# A nanobody interface with competence protein TfoX

The target is TfoX from Alphaproteobacteria, possibly a single domain of it: MSDIIAWIEEALAPVGAVTSRAMMGGRTVYCDGIVFAIVADDELWFKADATSDAIWDEAGCDRFTYQMGEKTGTMNYRRAPGDVHDDPDAMRHWAKIAIAAGARGQLKKAKRR

The starting nanobody: QVQLVESGGGLVQPGGSLRLSCVASGFTSSTIGFRASGWFRQAPGKEREGLSRISGDSSGSTSYSDSVKGRFTISRDNAKNTVYLQMNSLKPEDTAVYYCARAVIDREDDILKDYWGQGTQVTVSS

The site lies mostly on the target's strands and loops. Target Met24 meets binder Phe40, Arg53 and Ala103, while CDR3 reaches across target Met23, Ile38 and Met75 to the helix carrying Lys109 and Arg112.

Numbering runs sequentially along each chain, not by an antibody scheme, and residues are the binder's unless marked as the target's. All structures and binding outcomes here are computed, with nothing measured at the bench. Each variant is built on the incumbent, the best design so far, and compared with it.

## CDR1 and the contacts around target Met24

The first edit is Phe34 to Tyr, at a CDR1 position that grazes target Met68. The binder bearing it is predicted to stick better than the start, and becomes the incumbent. Tyr34 only brushes target Gln67 and Met68, so the benefit may be indirect: Arg35 gains a salt bridge to target Asp41, although Arg53 stops packing against target Met24.

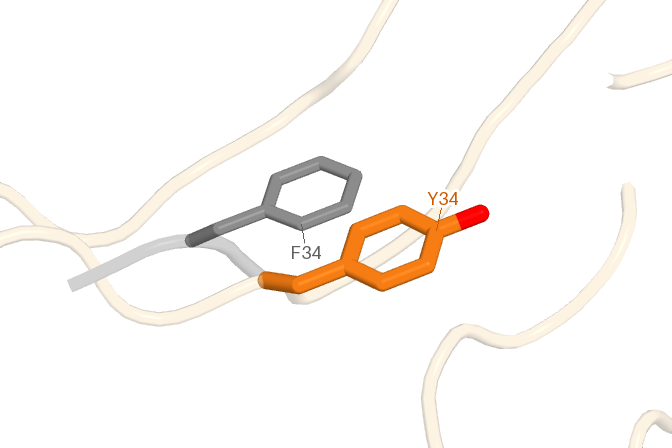
Phe34 to Tyr, old side chain gray and new orange, with no target residue (blue in other close-ups) near enough to draw. Only one of the repeated predictions is pictured each time, with dashes for its possible hydrogen bonds; the text counts only contacts that most of the models share.

Asp114 to Leu replaces a residue that lies against target Met23 and Met24 and hydrogen-bonds to the latter's backbone. It is a predicted setback for binding. No reliable pose emerges; leucine's inability to make a side-chain hydrogen bond is a plausible cause.

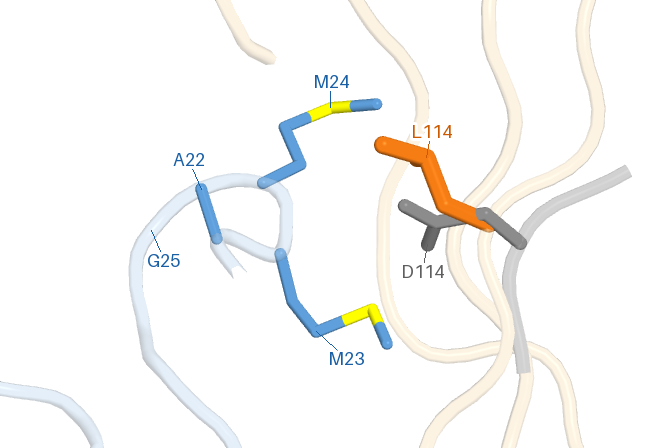
Asp114 to Leu, with target Met23 and Met24.

Ala103 to Val enlarges a side chain resting on target Met24. Adding it should make binding weaker. The binder cannot be placed with confidence, perhaps because a branched side chain crowds this loop.

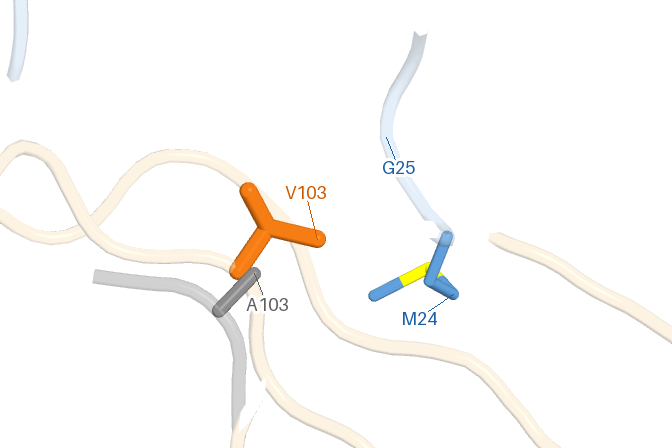
Ala103 to Val, beside target Met24 and Gly25.

## CDR3 along target Lys47 and Tyr77

Asp110 to Asn removes a charge that touches target Met75 and Asn76 and bonds to the latter's backbone. This variant shows improved predicted binding and is carried forward. Asn110 hydrogen-bonds to the backbones of target Ala48 and Asn76, lies against target Tyr77, and bonds through its own backbone to target Lys47 and Tyr77. An amide can donate hydrogen bonds as well as accept them, which probably helps in this pose.

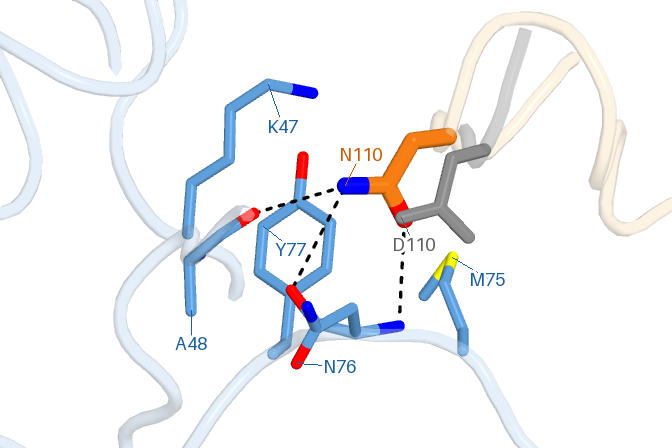
Asp110 to Asn, with target Lys47, Ala48, Asn76 and Tyr77.

Ala103 to Ser, against target Met24, comes with Asn110 to Asp in that network. The binder bearing both is expected to stick less well than the incumbent. Ser103 keeps its packing, while Asp110 forms a salt bridge with target Lys47 but loses the bonds to target Ala48 and Asn76. The reversion is the likelier cause, given the preceding variant.

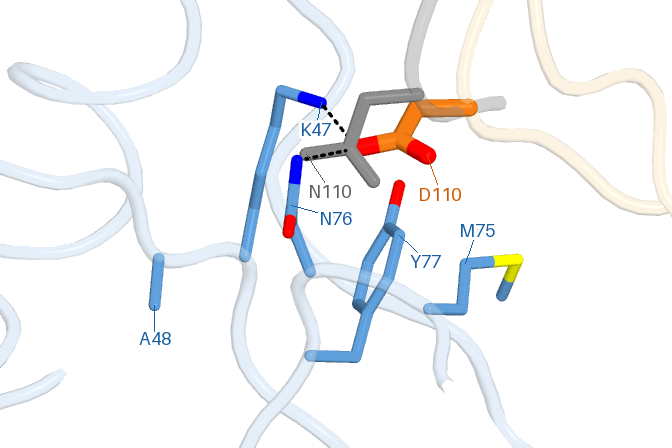
Asn110 to Asp, with target Lys47, Ala48 and Asn76.

Ala101 to Ile, Glu108 to Asp and Asn110 to Thr alter, respectively, a contact with target Met24, a salt bridge to target Arg112 and the amide's network. Together they are a computed setback. Ile101 still meets target Met24, but the shorter Asp108 has no lasting partner and Thr110 misses target Ala48 and Asn76. Either loss could matter.

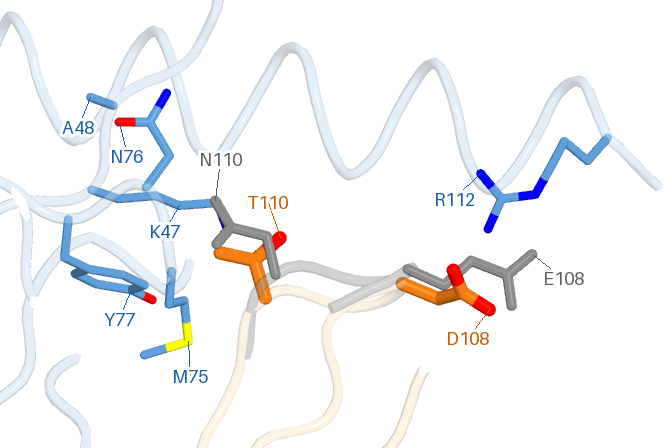
Asn110 to Thr and Glu108 to Asp, with target Lys47, Tyr77 and Arg112.

Asp57 to Gly removes a CDR2 side chain lying on target Gln67, while Asn110 to Asp changes the residue against target Tyr77. The pair should weaken binding. Gly57 makes no steady contact, and Asp110 trades its hydrogen bonds for a salt bridge to target Lys47, apparently a poor exchange here.

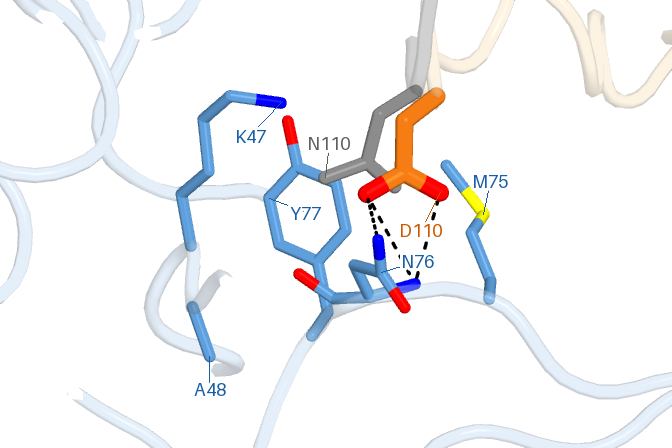
Asn110 to Asp, with target Lys47, Met75 and Asn76.

Asn110 to Leu puts hydrocarbon where the amide bonds to target Ala48 and Asn76. The variant shows greatly reduced predicted binding. It has no dependable pose, consistent with this position needing a polar group.

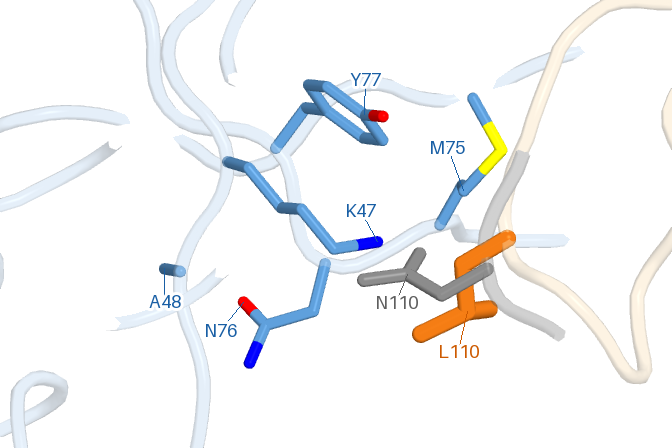
Asn110 to Leu, near target Ala48, Asn76 and Tyr77.

Glu108 to Asp shortens the partner of target Arg112, Ile111 to Trp enlarges a residue skimming target Val35, Lys47, Met75 and Tyr77, and Leu112 to Gln adds polarity against target Ile38 and Met75. The binder bearing all three is predicted to stick far worse. Its placement is uncertain, so crowding and lost hydrophobic packing are only candidate explanations.

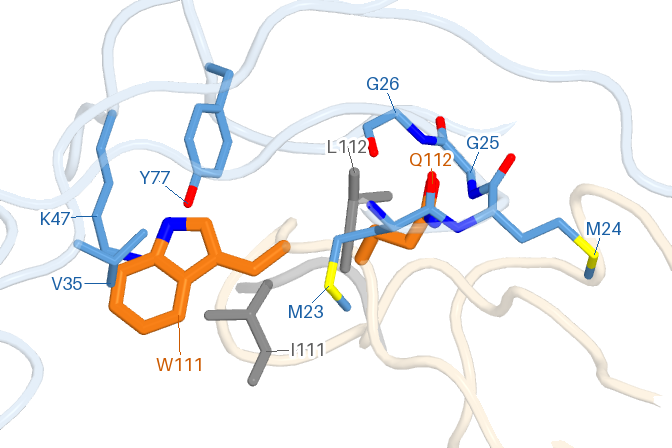
Ile111 to Trp and Leu112 to Gln, laid onto the earlier pose, with target Met23, Val35 and Tyr77.

## CDR1, CDR2 and the base of CDR3

Asp57 to Thr changes the contact with target Gln67, and Arg102 to Leu a glancing one with target Met24. The combination is a modelled setback. Both new residues touch the target only lightly. Ser55 gains a hydrogen bond to target Asp41, but Arg35 and Asn110 lose theirs to target Gly25 and Ala48, which may outweigh it.

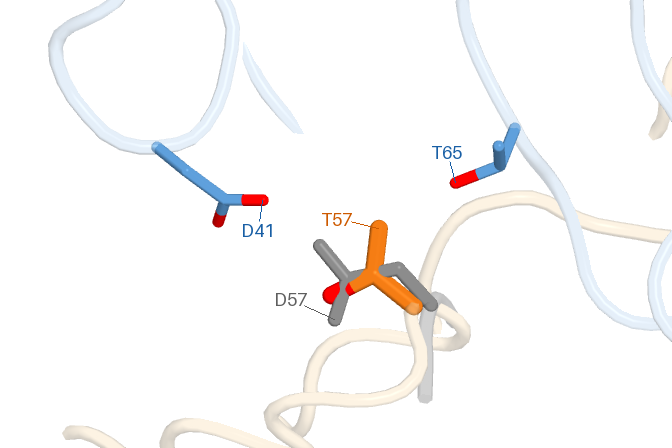
Asp57 to Thr, the old binder laid onto the new pose, with target Asp41 and Thr65.

Asp57 to Gly, at target Gln67, now accompanies Ala101 to Val, at target Met24. Adding them should make binding tighter, and both enter the incumbent. Val101 keeps the methionine contact, Gly56 and Ser58 form backbone-to-backbone bonds with target Gly69, and Ser58 meets target Glu70. Glycine may let CDR2 settle while valine fills more space, though this variant cannot separate the two.

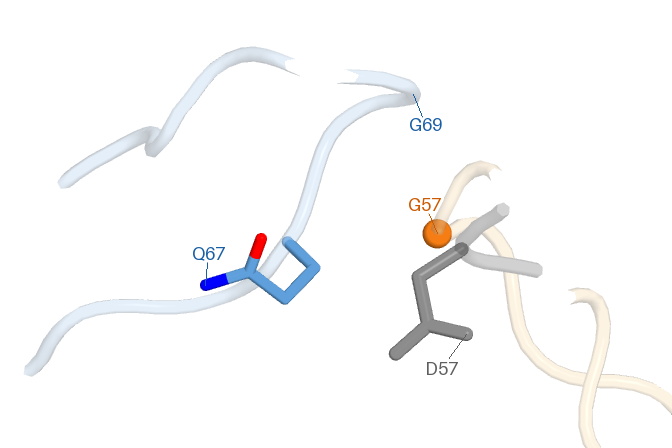
Asp57 to Gly, with target Gln67 and Gly69.

Gly33 to Leu and Arg102 to Phe replace residues that just reach target Tyr66 and Met24, respectively. This variant shows sharply reduced computed binding. Leu33 finds target Met68, but Phe102 has no stable contact, and Arg35 lets go of target Gly25 and Asp41. A disturbed CDR1 may contribute.

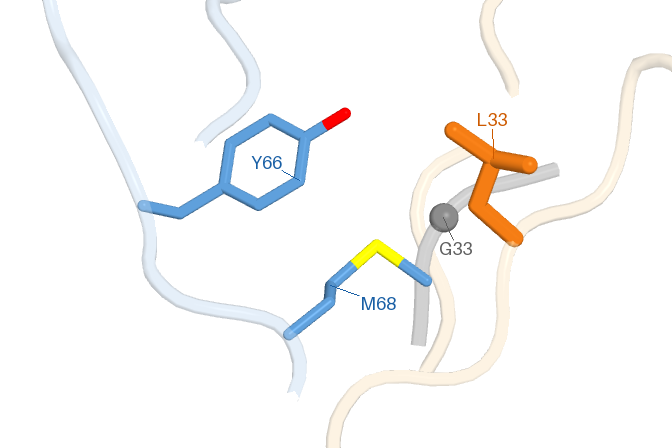
Gly33 to Leu, with target Tyr66 and Met68.

Ile32 to Tyr, at a position without steady contact, joins Ala103 to Ser at target Met24 and Asn110 to Asp at target Tyr77. The binder bearing them is predicted to stick far better, and all three are kept. The pose shifts: Ser103 bonds to the backbone of target Gly25, Asp110 pairs with target Lys47, Tyr34 engages target Asp41 and Phe64, and Ser29 meets target Met68. Arg35 releases target Gly25 and Asp41, while Tyr32 itself only grazes target Tyr66. The edits at 103 and 110 lost together earlier, so their value seems to depend on context, which now includes Tyr32, Gly57 and Val101.

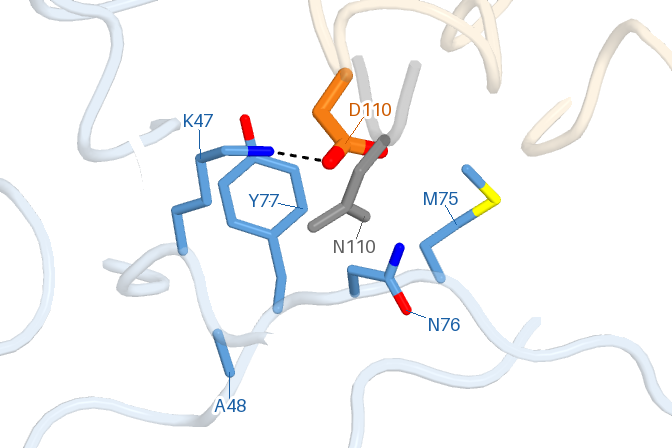
Asn110 to Asp, with target Lys47 and Tyr77.

## The face around target Met23, Met24 and Ile38

Ser37 to Met and Asp109 to Leu change light contacts, the first with target Met24 and the second with target Val35, Lys47 and Lys109. With them comes Leu112 to Pro, where leucine nestles among target Met23, Gly26, Arg27 and Ile38 and bonds through its backbone to target Thr28. The set is a large predicted setback. The pose moves, and Tyr34 leaves target Asp41 and Phe64. Pro112 retains target Met23 and Ile38 but loses the hydrogen bond, plausibly because proline has no backbone NH.

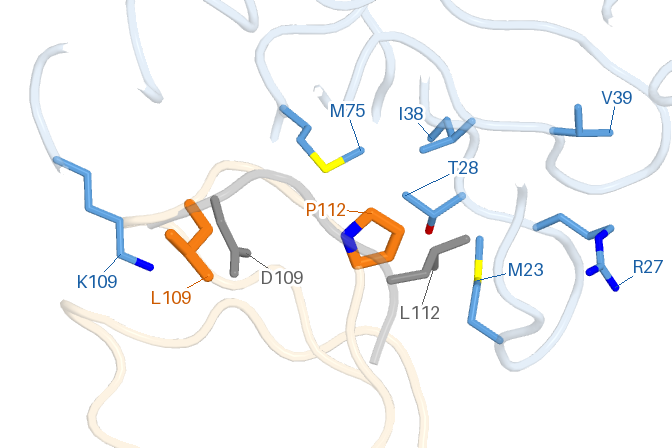
Leu112 to Pro and Asp109 to Leu, with target Met23, Thr28, Ile38 and Lys109.

Leu112 to His changes that same contact alone. It should make binding much weaker. Histidine still lies against target Met23 and Ile38 and bonds to target Thr28, but Tyr34 and Ser103 lose their hydrogen bonds. A polar ring probably fits this hydrophobic patch poorly, despite new contacts elsewhere.

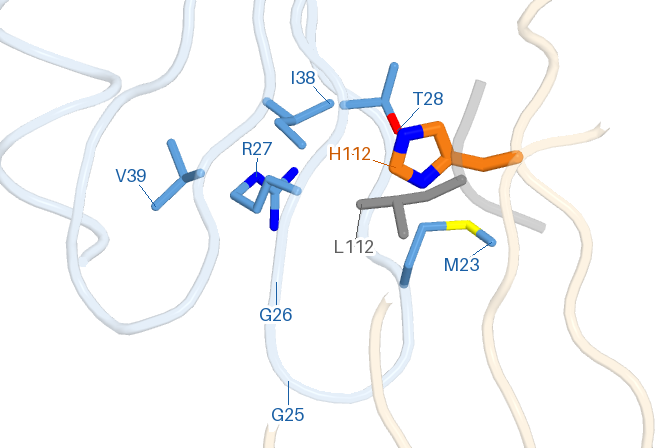
Leu112 to His, with target Met23, Thr28 and Ile38.

Val101 to Ala trims a side chain pressed against target Met24. The variant shows reduced predicted binding. Alanine scarcely reaches the methionine, which suggests that valine's packing contributes in its own right.

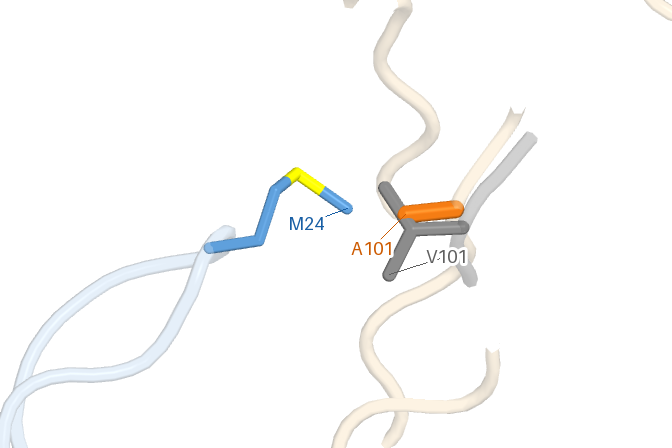
Val101 to Ala, beside target Met24.

Val101 to Phe enlarges that contact, while Asp110 to Ser removes the charge paired with target Lys47. The binder bearing both is expected to stick far worse. No trustworthy pose results; excess bulk, the missing charge or both could be responsible.

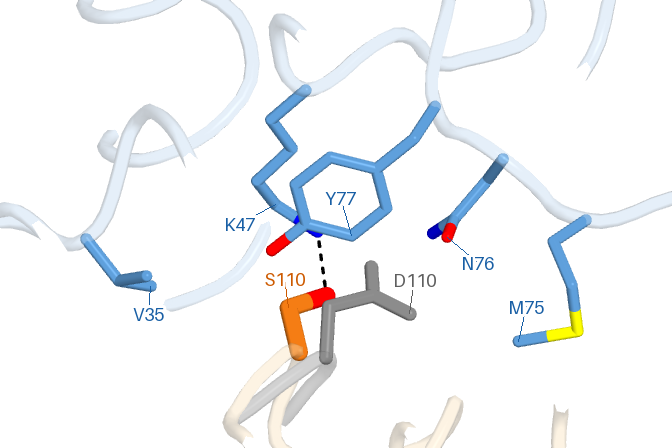
Asp110 to Ser, with target Lys47 and Tyr77.

Asp114 to Trp places a large ring where aspartate touches target Met23 and bonds to the backbone of target Met24. It is a severe computed setback. As with leucine here, the pose is unresolved, suggesting a need for a small hydrogen-bond acceptor.

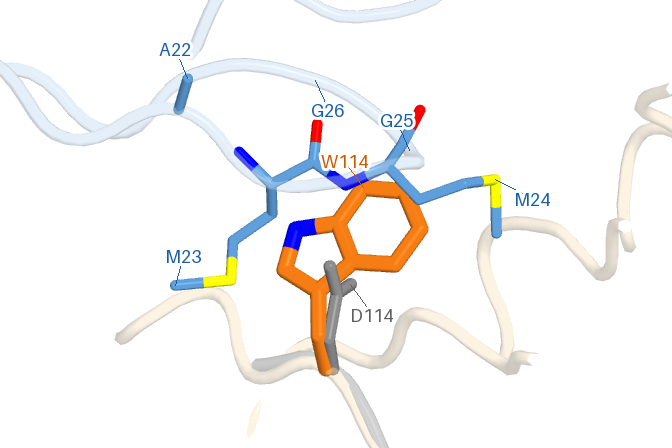
Asp114 to Trp, laid onto the earlier pose, with target Met23, Met24 and Gly25.

Arg35 to Ile, Val101 to Ala and Ile105 to Val shrink residues touching target Met68, Met24 and Met75, respectively. Together they should weaken binding. Ile35 meets target Gly25, Phe64 and Met75, and Val105 keeps its partner, but Ala101 only skims target Met24 and Tyr34 loses target Asp41 and Phe64. The alanine, unfavorable alone, may suffice to explain the result.

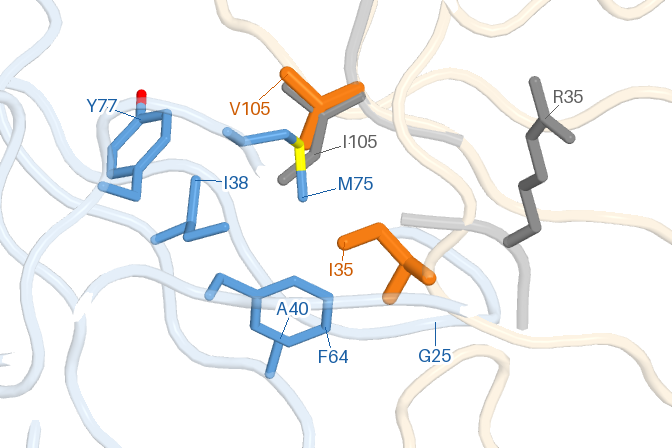
Arg35 to Ile and Ile105 to Val, the old binder laid onto the new pose, with target Gly25, Phe64 and Met75.

## The whole interface

The best design carries Tyr32, Tyr34, Gly57, Val101 and Ser103, with position 110 back at its original Asp. Its interface is confidently modelled, and it is predicted to bind far better than the start.

Its sequence: QVQLVESGGGLVQPGGSLRLSCVASGFTSSTYGYRASGWFRQAPGKEREGLSRISGGSSGSTSYSDSVKGRFTISRDNAKNTVYLQMNSLKPEDTAVYYCVRSVIDREDDILKDYWGQGTQVTVSS

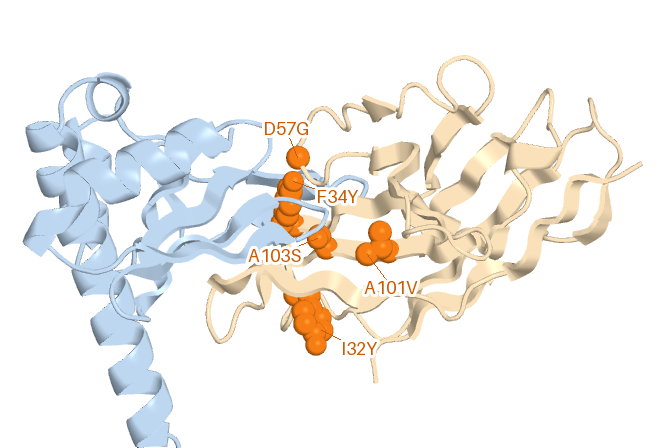
The final complex, target pale blue and binder pale orange, with side chains that differ from the start as orange spheres.

The predictions favor surrounding target Met24 with Ala36, Phe40, Arg53 and a medium-sized hydrophobic Val101, while Arg53, Ser103 and Asp114 hydrogen-bond to that loop's backbone. They favor leucine at 112, against target Met23 and Ile38, with its backbone free to bond to target Thr28. Position 110 suits Asn in the earlier pose, whereas the final pose pairs Asp with target Lys47. Around this core, Tyr34 meets target Asp41 and Phe64, Ile105 covers target Met75, and Glu108 pairs with target Arg112.

The predictions disfavor hydrophobic replacements at 110 and 114, valine at 103, histidine at 112 and alanine at 101. Proline or glutamine at 112 and residues larger than valine at 101 are also suspect, though they appear only alongside other edits.